# Substitutions in a minibinder against a DinB-like protein

The starting design was a 67-residue helical minibinder aimed at a DinB-like domain-containing protein from Bacteroidota. Every structure and outcome described here was computed, and nothing was measured experimentally.

Target sequence: MHKDDIADLIDAKYSDLIIWLQNQTDESWTLGPEGKWTTGQQALHLLQSTIPLNNALSMPKFLLRFKYGKVNRPIRSYEAIAKRYNKRLKDAKGTTFKGSRNMKIPKLSDKQYILNRLQTEAKKLQYKTRRISDANLDTVVLPHPLMGKMPVREIIMWTAYHVEQHLETLKNYYSELAINENNLTLKQ

Starting binder sequence: MTEEEEDARATRVLFRAVAYAKQGRLAEYLGTITDEEFEYLLGTYAVYNGFDEEAIEAFKELYRRAK

This is the structural model for those sequences.
Amino acid sequence: MHKDDIADLIDAKYSDLIIWLQNQTDESWTLGPEGKWTTGQQALHLLQSTIPLNNALSMPKFLLRFKYGKVNRPIRSYEAIAKRYNKRLKDAKGTTFKGSRNMKIPKLSDKQYILNRLQTEAKKLQYKTRRISDANLDTVVLPHPLMGKMPVREIIMWTAYHVEQHLETLKNYYSELAINENNLTLKQ
Amino acid sequence: MTEEEEDARATRVLFRAVAYAKQGRLAEYLGTITDEEFEYLLGTYAVYNGFDEEAIEAFKELYRRAK
């Protein structure tokens, strides 16, 4: 996938998420399936995933190579990255990722800040994606907590997929909630 | 600006920040730089501090106060 297409994909996926979240009621922010993340927690998780990537990509590339090394393998396709990530999630089933279960529950007063930060970080990532050379996109690596060290191009493609996956989870929850007609569950 | 020019600028900002920090004058230097230049410092700081949220927020607050 060309870097300009990846940047457009990031824009599309973050825009879809932000627009969808803005269209939900304020009560929905603290809702989630029992034992699972609230809407606010999913939004915060995506922000906490994006910020470290943008921070690392602001470093001089020679320092990233010194810190993490480099690779020269072929770049995986978007579909291959998505498939590999889903397999790693499935294999980790029953293992609690500390950030995923003990994550702070964002307050309603945090909603607009988190949405604004998601938009800002998405724009930064798009800018960086277009500015980084293809050589560095394909050879500079960063650590992924579940997938190991990955070329920057692959991590940016994964980031777009990660946003899409969380949005689909949110949409599925609210579709089921509307069907059930039960009292909404509020999480504190 | 090319990627090489941006990396060179980020390197200069980093080395100046380190030099001022060794003299206990980091806040003075932070008062002279742009938000874009601070982002270069923040990126390096975050990576080398293992993305410690408290450390990152403390560094952002130091920058905010220096302006």

On the binder's first helix, Glu3 hydrogen-bonded to target Ser133 and Asn136, Asp7 paired with Lys61, and Ala10 and Thr11 rested against Pro60 and Phe62. On its third helix, Glu39 formed a salt bridge with target Lys124, while Ala46, Val47 and Tyr48 lay along a stretch from Asn55 to Tyr68. Binder Phe51, in the following loop, met target Pro52.

Each variant was made from, and compared with, the parent, meaning the best design up to that point.

## Tyr40Trp

Tyr40Trp increased predicted affinity and became the parent. Both aromatic side chains only grazed target Ser58 from the third helix, so the contacts did not explain the gain.

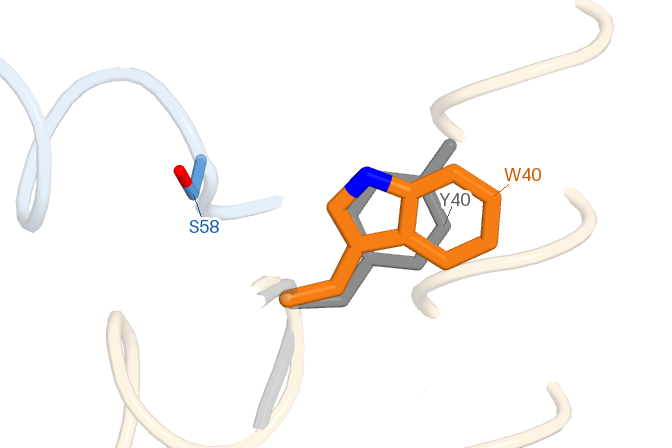
Tyr40Trp beside target Ser58, with the old side chain gray, the new one orange and target residues blue. Throughout, dashed lines are the polar contacts of just the one model drawn; some don't hold up in repeat predictions, and the text doesn't count them.

## Asp7Ile

Asp7Ile underperformed badly in silico. Aspartate had touched target Pro60 and held Lys61 through both a salt bridge and a hydrogen bond to its backbone. Isoleucine can make neither bond, which may be why the variant could not be placed reliably on the target.

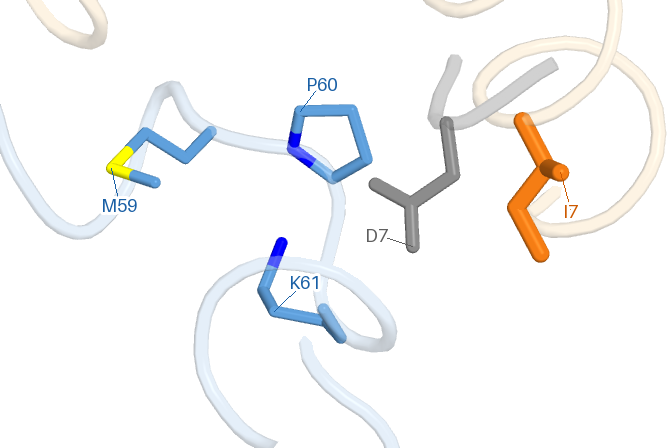
Asp7Ile laid onto the parent's pose, with target Met59, Pro60 and Lys61.

## Thr11Met

Thr11Met was predicted to bind more weakly. Threonine had contacted target Phe62, and the longer methionine reached Pro60 and Leu63 as well. Touching more hydrophobic surface did not, in this case, make a better design.

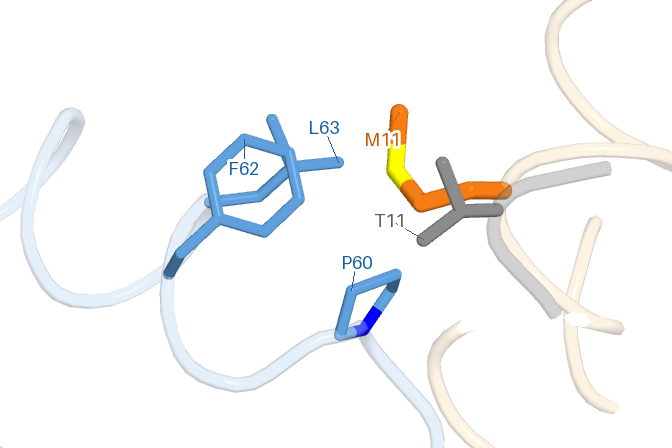
Thr11Met with target Pro60, Phe62 and Leu63.

## Phe51Asn

With Phe51Asn, predicted affinity rose sharply, and this variant became the parent, retaining Trp40. Asparagine kept the contact with target Pro52 and added a hydrogen bond to Asn55. Its amide probably suited that polar neighbor better than a phenyl ring, which has no conventional hydrogen-bonding group. Nearby, binder Val47 gained contact with Asn55 and lost Tyr68, while on the first helix Asp7 settled against Lys61.

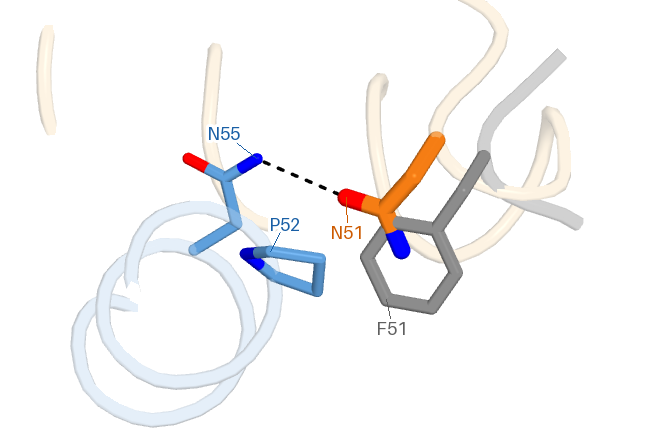
Phe51Asn with target Pro52 and Asn55.

## Asp7Val

Asp7Val caused a large decrease in predicted affinity. Valine gave up the bonds to target Lys61 and met Phe62 instead, as the binder shifted. Binder Met1 lost its backbone hydrogen bond to Arg131, and Glu3 left Lys61 and Ile132, pairing with Arg65. These changes suggested that the aspartate helped hold the first helix in position.

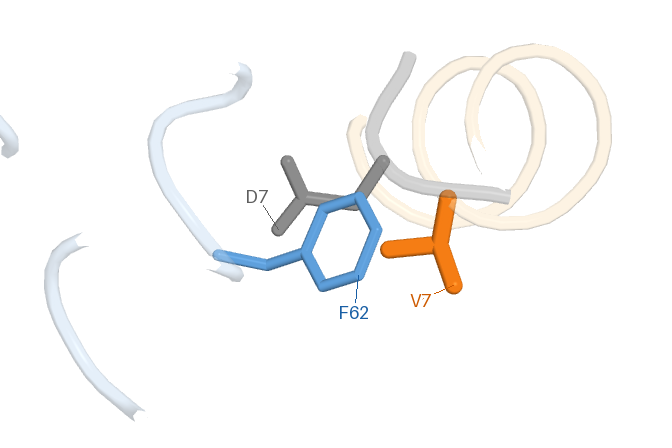
Asp7Val near target Phe62, with the parent laid onto the new pose.

## Gly43Trp

Gly43Trp fell far below the parent in silico. Glycine, in the third helix, had lightly brushed target Asn55, Ser58 and Met59, and with tryptophan no dependable binding arrangement emerged. The helix probably passed too close to the target here to admit a bulky indole ring.

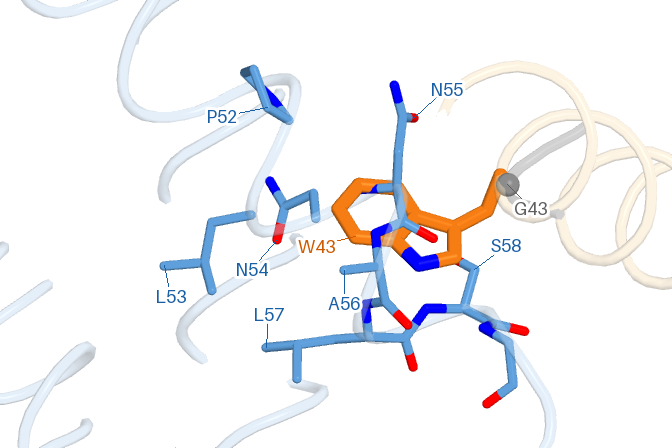
Gly43Trp laid onto the parent's pose, with the target segment from Pro52 to Met59.

## Ala10Leu

Ala10Leu was predicted to bind much more weakly. Leucine touched target Pro60, as alanine had, and found no new partner. Crowding against the rigid proline was a plausible cause, although the contacts alone did not show it.

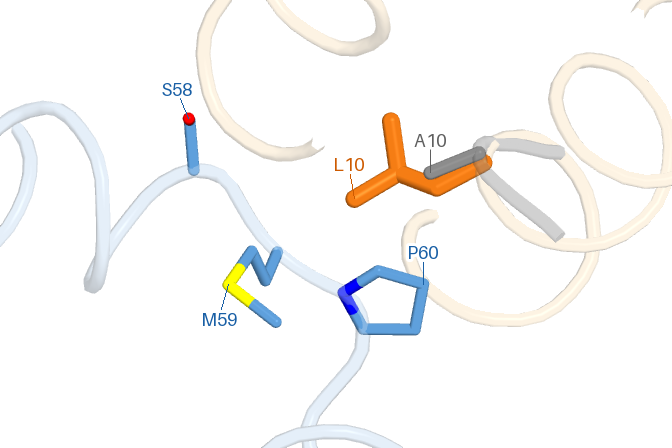
Ala10Leu with target Ser58, Met59 and Pro60.

## Glu39Asp

Glu39Asp left predicted affinity about the same, so the parent kept glutamate. The shorter aspartate lost the salt bridge to target Lys124 and only skimmed Ser58. That ion pair apparently contributed little, as often happens when water competes for surface charges.

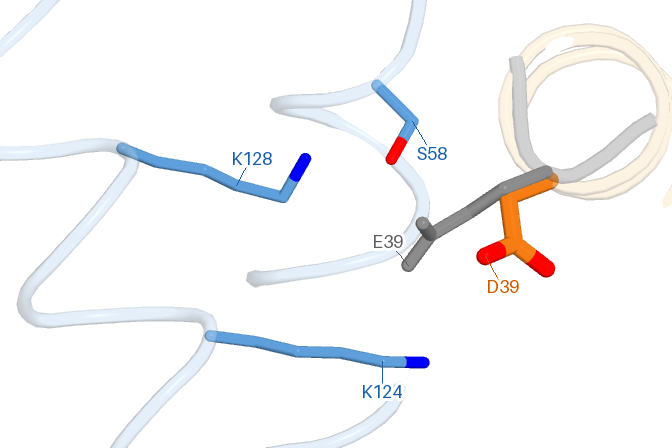
Glu39Asp with target Ser58, Lys124 and Lys128.

## Asp7Phe

Asp7Phe underperformed the parent in silico. Like valine, phenylalanine traded target Pro60 and Lys61 for Phe62, and the binder shifted, with the same losses at Met1 and Glu3. Binder Glu6 now touched Pro60 and Ala10 touched Phe62, but the new packing seemed unable to make up for the missing carboxylate.

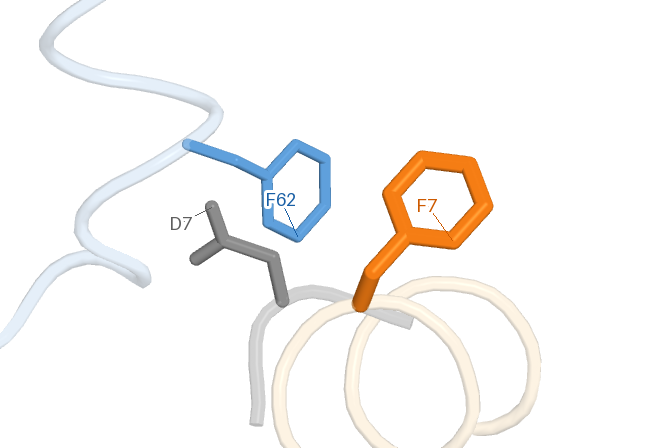
Asp7Phe near target Phe62, with the parent laid onto the new pose.

## Thr11Val

Predicted affinity dropped steeply with Thr11Val. Valine, almost the same shape as threonine, still touched target Phe62, yet binder Met1 lost its bond to Arg131 and Glu3 lost Lys61 and Ile132. Both valine and methionine lack threonine's hydroxyl, so that group may have mattered, although no hydrogen bond from it to the target was seen.

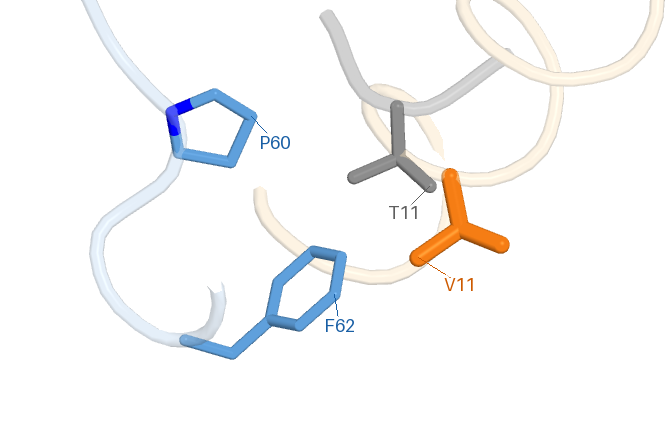
Thr11Val with target Pro60 and Phe62.

## Glu6Asp

Glu6Asp performed on a par with the parent in silico and was not carried forward. Either acid formed a salt bridge from the first helix to target Arg131. The long, flexible arginine could presumably accommodate both lengths.

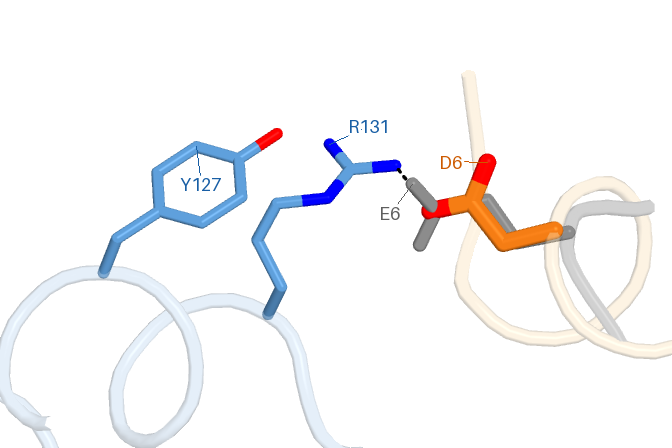
Glu6Asp with target Tyr127 and Arg131.

## Ala46Val

Ala46Val greatly reduced predicted affinity. Alanine had fitted against target Asn55, whereas the valine variant yielded no trustworthy model of the complex. Two extra methyl groups may have crowded this spot, one helical turn from Gly43, and valine's branching also suits helices less well.

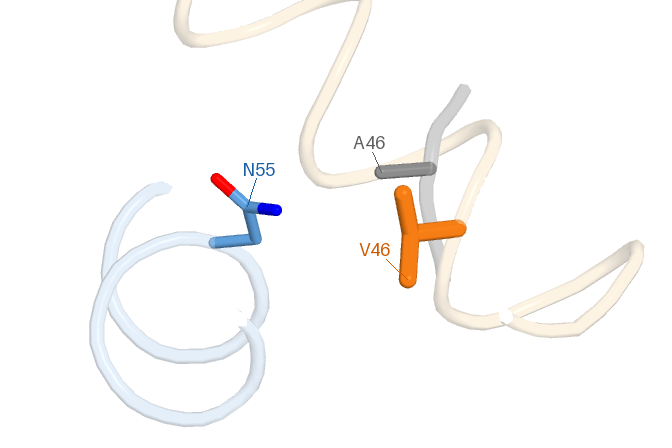
Ala46Val with target Asn55.

## Asp7Thr

Asp7Thr was predicted to bind more weakly than the parent. Threonine made only glancing contact with target Pro60 and neither bond to Lys61. Binder Glu3 also lost its salt bridge to Lys61, and Tyr48 lost contact with Leu63. A neutral hydroxyl appeared to be no replacement for the negative charge.

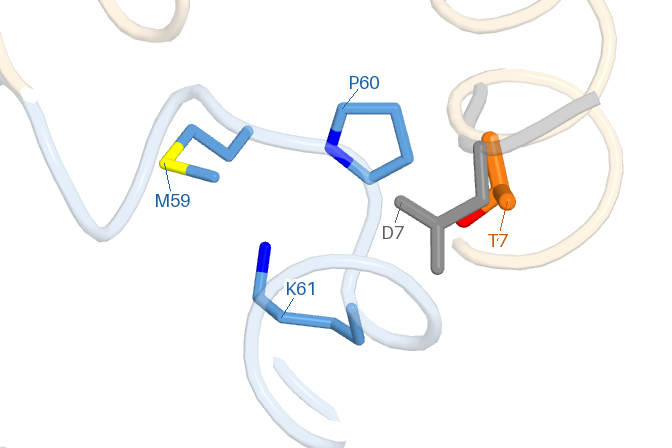
Asp7Thr with target Met59, Pro60 and Lys61.

## Tyr45Phe

Tyr45Phe made no appreciable difference to predicted affinity, and tyrosine stayed. Neither ring had lasting contact with the target from this third-helix position, so removing the hydroxyl probably left the interface undisturbed.

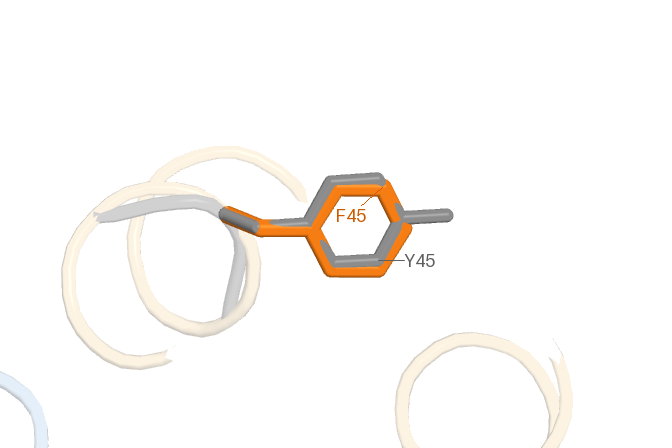
Tyr45Phe, with no target residue close enough to be drawn.

## Asp7Glu

Asp7Glu roughly matched the parent in silico and was not adopted. Glutamate preserved the contact with target Pro60 and both bonds to Lys61. Elsewhere, binder Glu39 gained a salt bridge to Lys128, while Glu3 lost Lys61 and Ala10 lost Pro60. Since all four uncharged replacements had underperformed, the carboxylate seemed to matter more at position 7 than side-chain length.

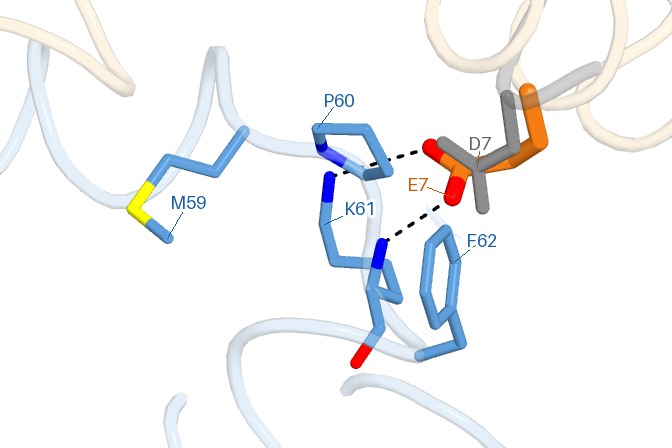
Asp7Glu with target Met59, Pro60, Lys61 and Phe62.

## Glu3Lys

Glu3Lys led to much weaker predicted binding. Glutamate had paired with target Lys61, touched Ile132 and hydrogen-bonded to Ser133 and Asn136. Lysine touched Arg131 and Ser133 but lost those bonds and sat near the target's own Lys3. Binder Asp7 also lost its salt bridge to Lys61, and both it and Ala10 left Pro60, although Phe15 gained Phe62. Reversing the charge in these basic surroundings probably unsettled the first helix.

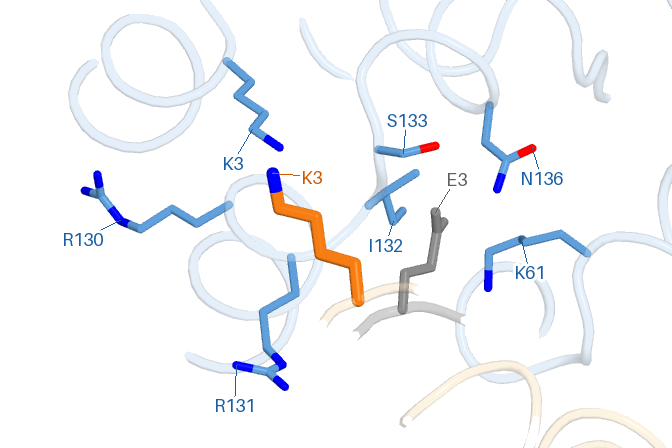
Glu3Lys with target Lys3, Lys61, Arg130, Arg131, Ile132, Ser133 and Asn136.

## The resulting design

The best design carried Tyr40Trp/Phe51Asn. It was predicted to bind much more tightly than the starting design, with a confidently modelled interface.

Final binder sequence: MTEEEEDARATRVLFRAVAYAKQGRLAEYLGTITDEEFEWLLGTYAVYNGNDEEAIEAFKELYRRAK

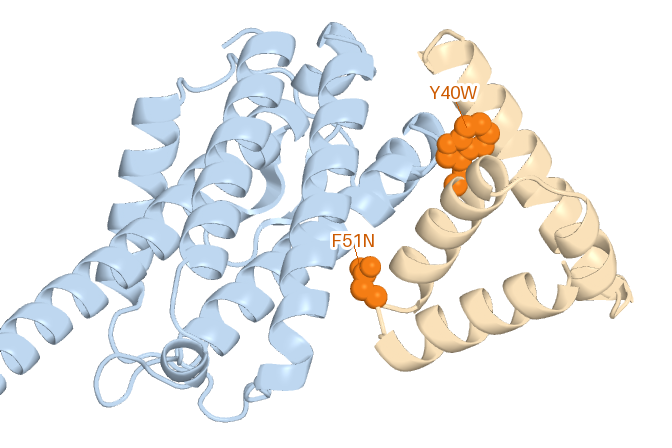
The final complex, with the target pale blue, the binder pale orange and the Tyr40Trp/Phe51Asn side chains as orange spheres.

## What the predictions favored

The predictions favored acidic side chains on the binder's first helix: glutamate at position 3 for target Lys61, Ser133 and Asn136, and either acid at position 7 for Lys61. Both acids also served at position 6, opposite Arg131, and at position 39, where the bridge to Lys124 appeared dispensable.

Close approaches favored small binder residues, with Ala10 against target Pro60 and Gly43 and Ala46 near Asn55. Threonine was preferred at position 11, beside Phe62. Asn51, hydrogen-bonded to target Asn55, gave the largest predicted gain, and Trp40 helped for reasons the contacts left unclear. Binder Val47 and Tyr48 supplied hydrophobic contact around target Met59, Leu63 and Lys67, but were never varied.

The models argued against a positive charge at binder position 3, an uncharged residue at 7, valine or methionine at 11, and added bulk at 10, 43 or 46.